The target is a DUF7572 domain-containing protein from an unclassified Rhodococcus, or possibly one domain of it: MPTATLIEESMSWWQPGTNLYRLSKPLDGHEWIAISVPQNAYDSDATVHPSTAYGASVADHDGNGLVPLRRYPDLTHAETLLAIGYEVTDGTYS

The starting design is a 68-residue minibinder: GPITLEELNPDDYPSEQELAKAVRETASRQLGELGVSNSQMRIATVGKDPREMLQALLELLREVRAAQ

The predicted pose of the binder on its target:
């Protein structure tokens, strides 16, 4: 199973609850993704966005990288990674 | 007090990724206080490396201040 490595937790510039991951296998051509999980009771969708290694929007996307690659109701970060076919690798976030 | 975009020196950071993090955090705080959304900051920096990101955000800051 492909893996995702947590690079940065709670990235600034993104809504609260957004983590940056590096993927062992690109998702839709993207080695780096940002996963946002809502931090309030009124928004339940986890979203997956393309990102650069620097936590910025990707230049090659017609929507300036603002349109999510995936959207899932009521998932955590870990559940979202599993839903897109990745498992979190241990040992880099401490 | 907190460092500003104008005070941020890229040579103080050992890697581009650490510089990028500092630029993002500083911009979020400084431009966010002036009402600039994080989405606007991300759009302004599309396709840029961290030094270019800093310069684009400094330009945005000047434009926002001129409009205040």
């Amino acid at each position: 199973m492909p893996t995702a490595t947590l690079i940065e937790e709670s990235m600034s510039w993104w809504q609260p609850g957004t983590n940056l991951y590096r993927l062992s296998k690109p998702l839709d051509g993207h080695e780096w993704i940002a996963i946002s999980v809502p931090q309030n009771a009124y928004d339940s969708d986890a979203t997956v966005h393309p990102s650069t290694a620097y936590g910025a929007s990707v230049a090659d996307h017609d929507g300036n990288g603002l349109v999510p690659l995936r959207r899932y109701p009521d998932l955590t970060h870990a559940e979202t990674l599993l839903a897109i076919g990745y498992e979190v690798t241990d040992g880099t976030y401490s | 007090g907190p460092i500003t975009l104008e005070e941020l020196n890229p040579d103080d950071y050992p890697s581009e990724q650490e510089l990028a993090k500092a630029v993002r955090e500083t911009a979020s705080r400084q431009l966010g206080e002036l009402g600039v959304s994080n989405s606007q900051m991300r759009i302004a920096t599309v396709g840029k490396d961290p030094r270019e990101m800093l310069q684009a955000l400094l330009e945005l800051l000047r434009e926002v201040r001129a409009a205040q």

The site consists mostly of target loops, one carrying Met11, Ser12, Trp13 and Trp14 and another running from Ala53 to Ala59, with Glu8 on a nearby strand. The binder's three helices gather around the target's Trp13, while its first and third helices also meet the target's Tyr54. All structures and binding effects described here are computed, and none has been measured.

Each variant is compared with the baseline, the best design up to that point, beginning with the starting design.

## Methionine at position 24

Arg24Met is predicted to weaken binding. In the baseline, this first-helix arginine forms a salt bridge with the target's Glu8, packs against Met11, Trp13 and Gly55, and makes hydrogen bonds involving Trp13 and the backbone of Tyr54. Methionine is also long and flexible, but it has no charged, hydrogen-bonding tip. The variant cannot be placed reliably on the target, which suggests that greasy length alone is not enough here.

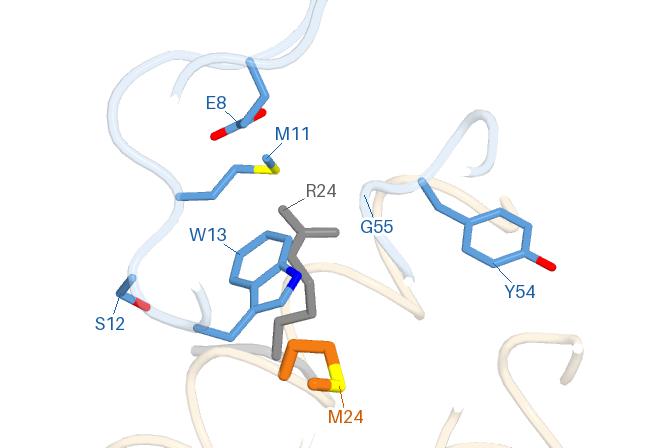
Arg24Met beside the target's Glu8, Trp13 and Tyr54, with the old side chain in gray, the new one in orange and target residues in blue. These views use one predicted model apiece and draw its polar contacts as dashes; only those that persist from model to model count as bonds in the text.

## Valine at 24, tyrosine at 48

The variant Arg24Val + Lys48Tyr is expected to be a much weaker binder. Valine has neither the arginine's charge nor its reach, while Lys48, in a binder loop, only grazes the target's Tyr54 to begin with. No dependable binding mode emerges. Losing the arginine is the likelier cause, though the two mutations are not separated.

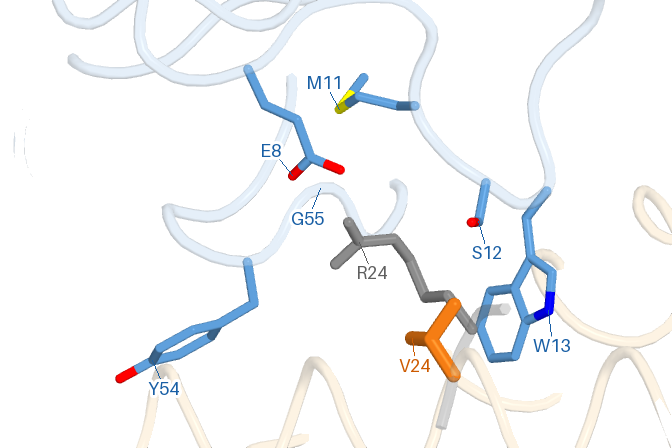
Arg24Val with the target's Glu8, Met11, Trp13 and Tyr54.

## Two tyrosines on the first helix

Lys21Tyr + Glu25Tyr is predicted to impair binding. The binder's Lys21 rests against the target's Glu8, while its Glu25 sits close to that same negative charge and makes a backbone hydrogen bond with the target's Ser12. The tyrosines remove a possible repulsion, but they also remove a favorable positive charge and add bulk. With the variant's position on the target uncertain, these effects cannot be untangled.

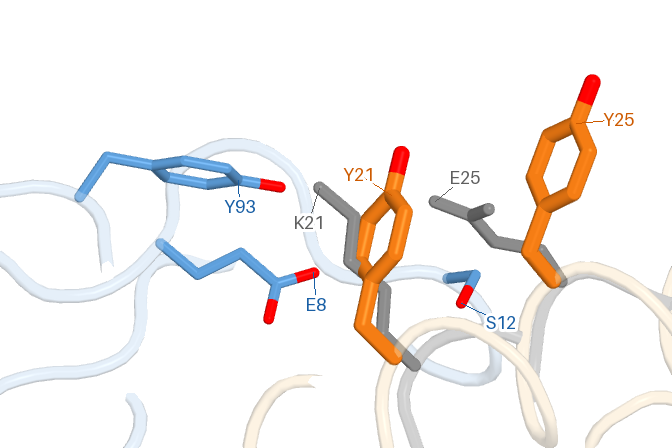
Lys21Tyr + Glu25Tyr near the target's Glu8, Ser12 and Tyr93.

## Isoleucine at position 46

Val46Ile is predicted to be tolerated, with essentially no change in binding. Valine, in the loop after the binder's second helix, touches the target's Ala59. The slightly longer isoleucine also reaches Ser57 and Val58, and the binder's Gly47 gains a backbone hydrogen bond with the target's Ser57. These extra contacts bring no clear predicted benefit, so the baseline keeps valine.

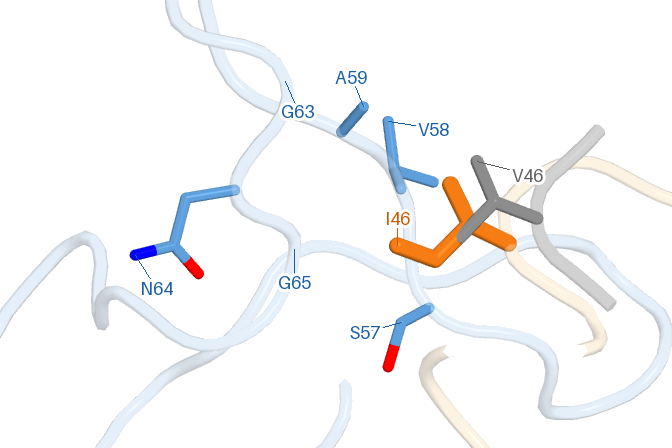
Val46Ile alongside the target's Ser57, Val58 and Ala59.

## Phenylalanine at position 57

Leu57Phe is predicted to be damaging. The leucine, on the binder's third helix, packs against the target's Trp13. An aromatic ring might seem a natural partner for tryptophan, yet the variant has no well-defined placement. Phenylalanine is larger and more rigid, and may fit poorly in the space leucine fills.

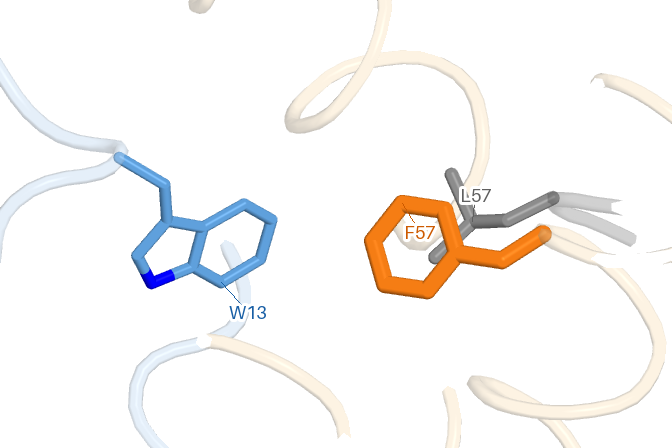
Leu57Phe next to the target's Trp13.

## Aromatic rings at 24 and 42

Together, Arg24Trp + Arg42Phe are predicted to weaken binding severely. Arg42, on the binder's second helix, lies against the target's Trp13 and Trp14 and hydrogen-bonds to the backbone of Trp13. The rings offer hydrophobic surface, but cannot reproduce this polar interaction or the salt bridge from the binder's Arg24. No convincing complex results, and either mutation could be responsible.

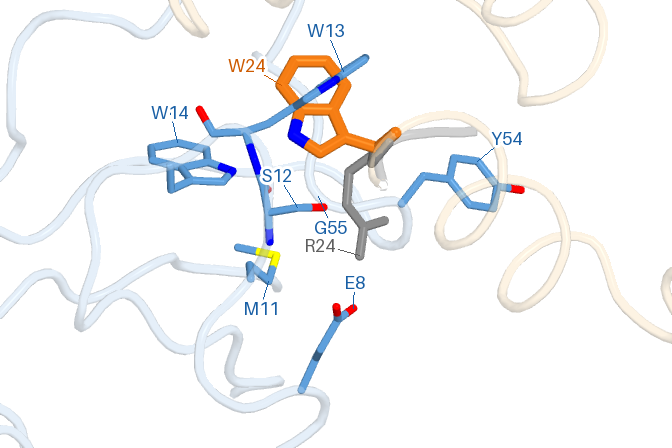
Arg24Trp, with the variant laid onto the earlier design's pose, near the target's Glu8, Trp13 and Tyr54.

## Leucine at position 20

With Ala20Leu, the design is expected to be a far weaker binder. The first-helix alanine lies directly against the target's Tyr54, and with leucine there the model finds no trustworthy arrangement. The methyl group may allow a close approach that a branched side chain disturbs.

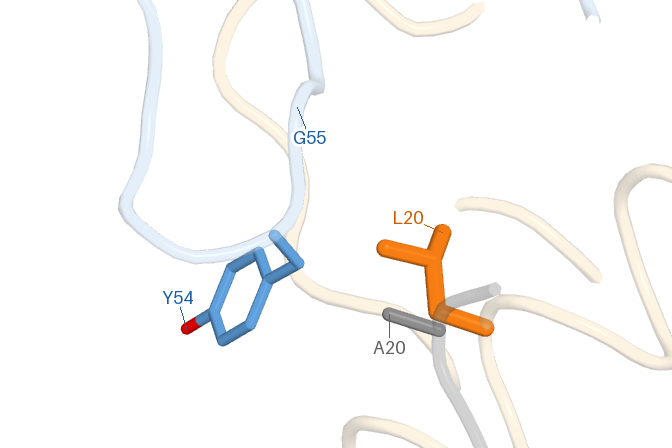
Ala20Leu beside the target's Tyr54 and Gly55.

## Tyrosine at 20, alanine at 50

Ala20Tyr + Pro50Ala is predicted to impair binding. The new tyrosine packs against the target's Tyr54 and Ala56, while position 50, on the third helix, loses its contact with Tyr54.

Other contacts shift too. The binder's Gln17 reaches the target's Tyr54, and its Arg24 and Ser28 gain hydrogen bonds to the target's Ser12 and Trp13, respectively. However, Arg24 loses its backbone-mediated bonds with Trp13 and Tyr54, and the binder's Lys21 leaves the target's Glu8. A large residue can thus be accommodated at 20, at least alongside Ala50, but apparently at the cost of a rearranged interface.

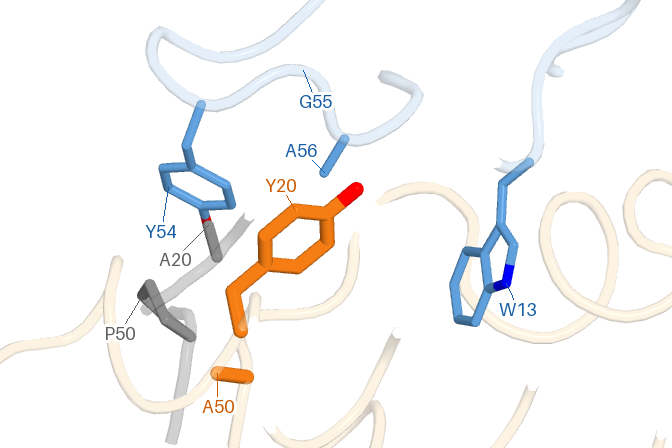
Ala20Tyr + Pro50Ala around the target's Trp13, Tyr54 and Ala56.

## Tyrosine at 38, methionine at 50

Next comes Asn38Tyr + Pro50Met, which is predicted to weaken binding. Asn38, on the binder's second helix, touches the target's Trp13, and Pro50 touches its Tyr54. Both replacements are larger, and the way the variant docks becomes uncertain. Crowding at either ring is plausible, as is the loss of proline's backbone rigidity.

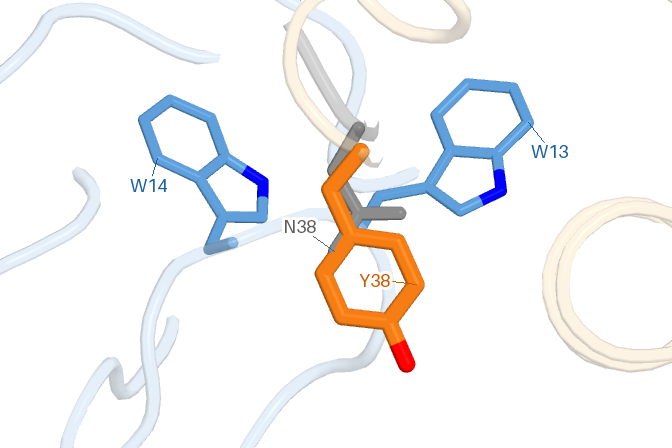
Asn38Tyr by the target's Trp13 and Trp14.

## Phenylalanine at position 43

Ile43Phe is predicted to improve binding substantially. The isoleucine, on the second helix, has no lasting contact with the target, whereas phenylalanine reaches the target's Gly63 and Asn64. The binder's Val46 also gains contact with the target's Ser57, and its Met53 with the target's Tyr54.

A flat ring can lie against the backbone that a glycine leaves exposed. Here it may also help seat the rest of the binder, without displacing an existing interface residue. This variant becomes the baseline, and Phe43 is carried forward.

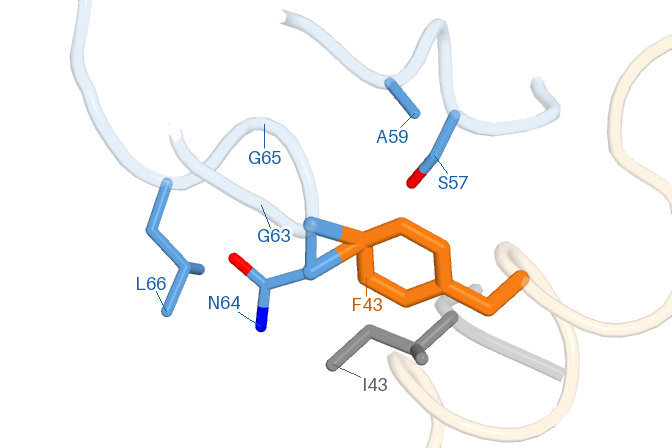
Ile43Phe with the target's Gly63, Asn64, Gly65 and Leu66.

## Tryptophan at 38, tyrosine at 50

On this baseline, Asn38Trp + Pro50Tyr is predicted to be highly damaging. Two compact binder residues, lying against the target's Trp13 and Tyr54 respectively, give way to large rings, and no reliable complex is modelled. As with the earlier pair at these positions, there may be too little room, though which position objects is unknown.

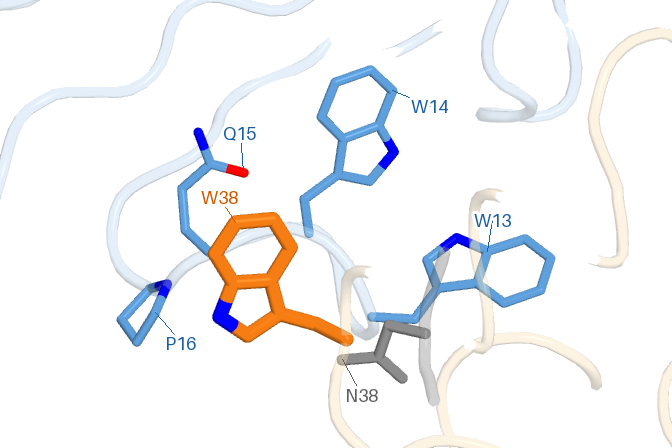
Asn38Trp near the target's Trp13, Trp14, Gln15 and Pro16.

## Tyrosine at position 45

Thr45Tyr is predicted to impair binding sharply. This second-helix threonine is part of the pocket around the target's Trp13. The variant fails to settle into a clear position, possibly because the tyrosine takes up space the tryptophan needs.

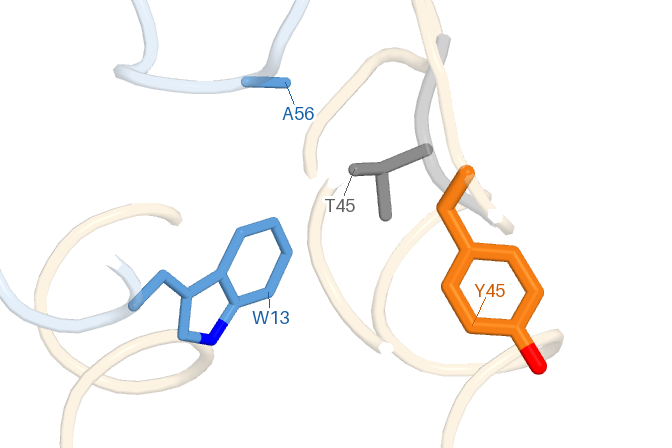
Thr45Tyr beside the target's Trp13 and Ala56.

## Alanine at position 42

Arg42Ala is expected to give a much weaker binder. Alanine still touches the target's Trp13, but loses the arginine's hydrogen bond to that residue's backbone and its packing against Trp14. A backbone-to-backbone hydrogen bond with the target's Ser57, present in this baseline, also disappears.

The losses spread: the binder's Arg24, Val46 and Met53 part from the target's Met11, Ser57 and Tyr54, respectively. Arg42 therefore seems to hold the wider interface in register as well as making its own contacts.

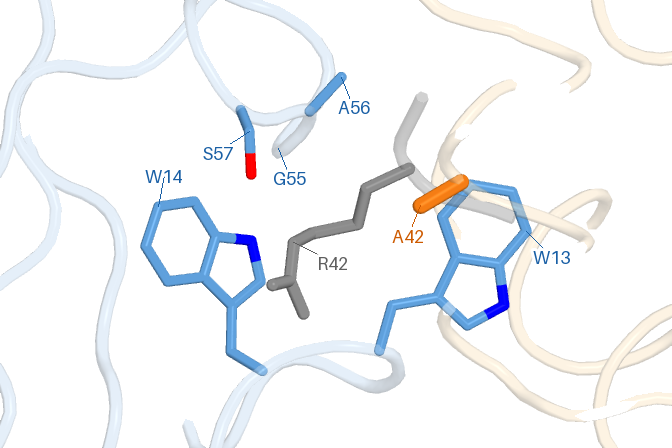
Arg42Ala with the target's Trp13, Trp14 and Ser57.

## Aspartate at 16, arginine at 33

Glu16Asp + Glu33Arg is predicted to strengthen binding. Both positions are on the first helix. The shorter Asp16 still packs against the target's Tyr54 but gives up the glutamate's hydrogen bond to it, and position 33 makes no consistent target contact before or after.

The contacts do not explain the gain. Reversing the charge at 33 could help the binder's own fold or its attraction to an acidic target, but neither mutation is tested alone. Both are carried forward with Phe43 as the new baseline.

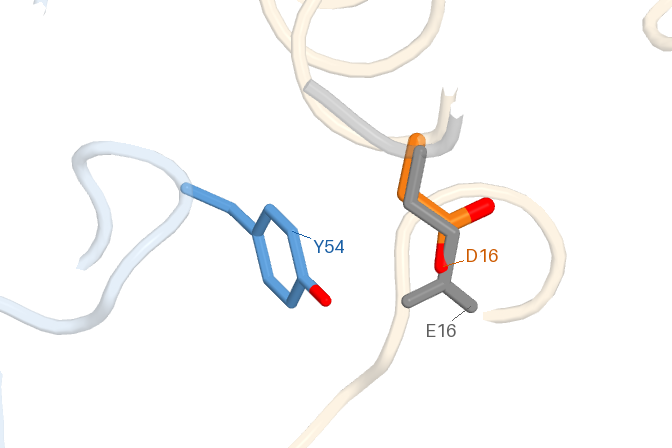
Glu16Asp next to the target's Tyr54.

## Histidine at position 46

For Val46His, predicted binding is about unchanged. Histidine keeps the valine's contact with the target's Ala59 and adds a hydrogen bond to its backbone, but no longer packs against Ser57. The binder's Phe43 also picks up the target's Leu66. The gains and losses may simply balance, and Val46 stays in the baseline.

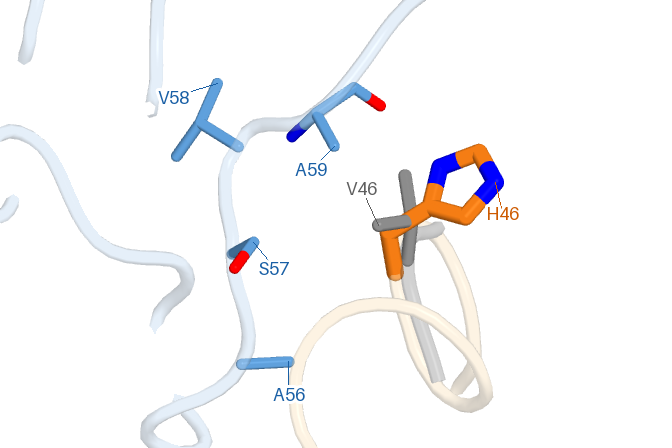
Val46His alongside the target's Ser57, Val58 and Ala59.

## Methionine at 38, tyrosine at 46

The pair Asn38Met + Val46Tyr is predicted to weaken binding greatly. Methionine preserves the contact with the target's Trp13, while tyrosine keeps Ser57 and trades Ala59 for Thr52 and Val58. The binder's Ala27 also packs against the target's Trp13, and its Ser28 hydrogen-bonds to it. Little in these contacts accounts for so large a drop, and neither mutation can be singled out.

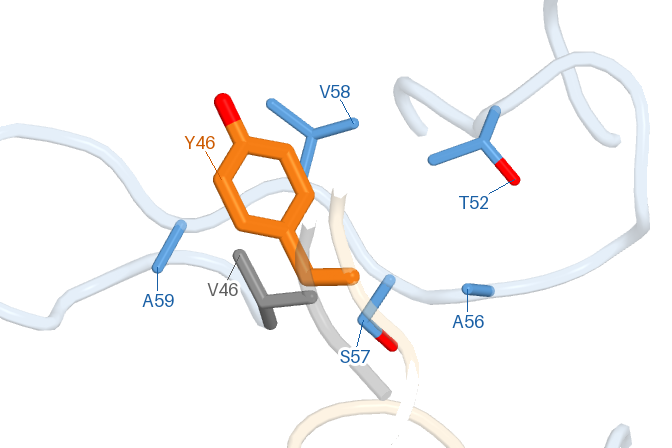
Val46Tyr near the target's Thr52, Ser57, Val58 and Ala59.

## Leucine at position 53

Met53Leu is predicted to be very damaging. In the baseline, this third-helix methionine contacts both Trp13 and Tyr54 of the target, and with leucine the binding mode is unresolved. The two side chains are similarly hydrophobic, so shape is the probable issue: a flexible, unbranched chain may fit against both rings where a shorter, branched one cannot.

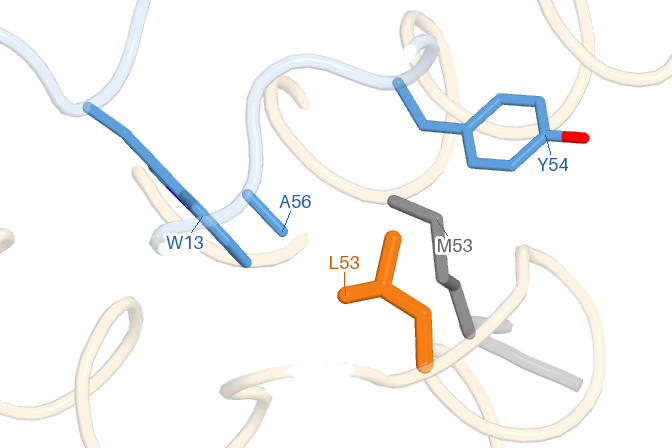
Met53Leu with the target's Trp13, Tyr54 and Ala56.

## Glutamate at position 40

Gln40Glu is predicted to be tolerated, leaving binding much as it was. Neither side chain at this second-helix position engages the target in any sustained way, so the added charge probably has little to act on. The baseline retains glutamine.

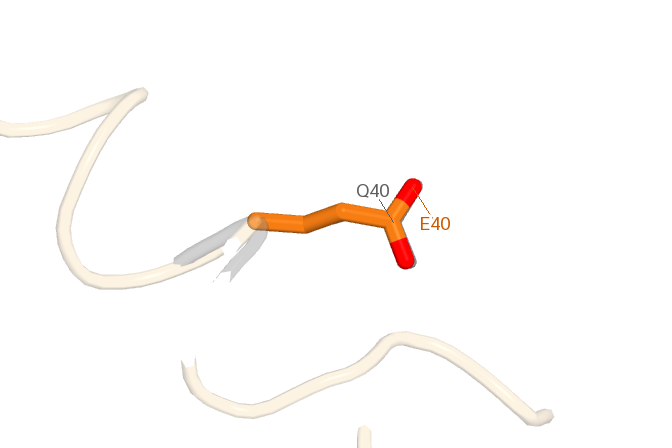
Gln40Glu, with no target residue close enough to be drawn.

## Tyrosine at position 25

Glu25Tyr, without the accompanying change at 21, is predicted to impair binding markedly. It removes the binder's negative charge near the target's Glu8, which looks attractive, but the tyrosine only brushes the target's Ser12. The contacts leave the size of the loss unexplained. Glutamate may be supporting the binder's own helix, perhaps by pairing with nearby positive side chains.

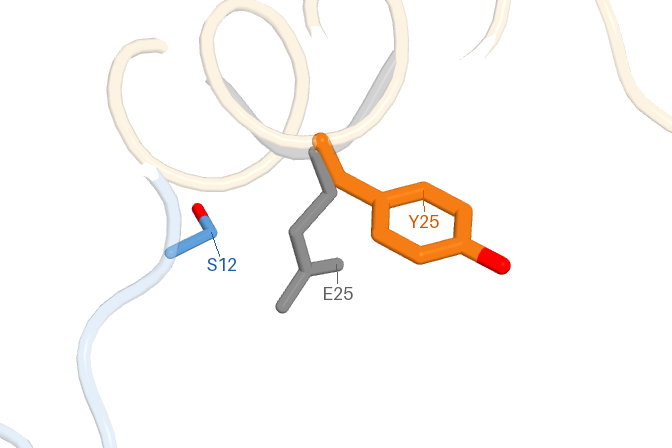
Glu25Tyr beside the target's Ser12.

## What the predictions favor

The best design overall is Glu16Asp + Glu33Arg + Ile43Phe: GPITLEELNPDDYPSDQELAKAVRETASRQLGRLGVSNSQMRFATVGKDPREMLQALLELLREVRAAQ

It is expected to be a much stronger binder than the starting design, and its interface is modelled with confidence.

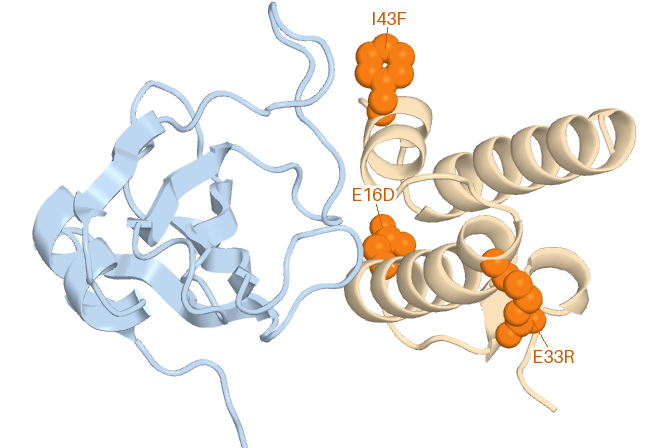
The whole final complex, with the target in pale blue, the binder in pale orange and the side chains that differ from the start as orange spheres.

The predictions favor a close-fitting pocket for the target's Trp13, built from the binder's Asn38, Met41, Thr45, Met53 and Leu57 and flanked by Arg24 and Arg42. Both arginines combine long, packable chains with hydrogen bonding, and Arg24 also pairs with the target's Glu8. Every variant that replaces either is predicted to weaken binding. Against the target's Tyr54, the preferred binder residues are compact Ala20 and Pro50 and flexible Met53, with Asp16 alongside.

The largest predicted gain comes from phenylalanine at binder position 43, just outside the original interface. Its contacts with the target's Gly63 and Asn64 do not persist in the final model, so some of its value may be indirect. Asp16 and Arg33 are favored as a pair. Position 46 accepts valine, isoleucine or histidine, and position 40 accepts glutamine or glutamate.

The predictions argue against adding bulk around the target's Trp13 and Tyr54, although the evidence at binder positions 38 and 50 comes only from paired mutations. They also discourage leucine at 53 and tyrosine at 25. On this target, extra contacts or the removal of an apparent charge clash do not by themselves mean stronger predicted binding.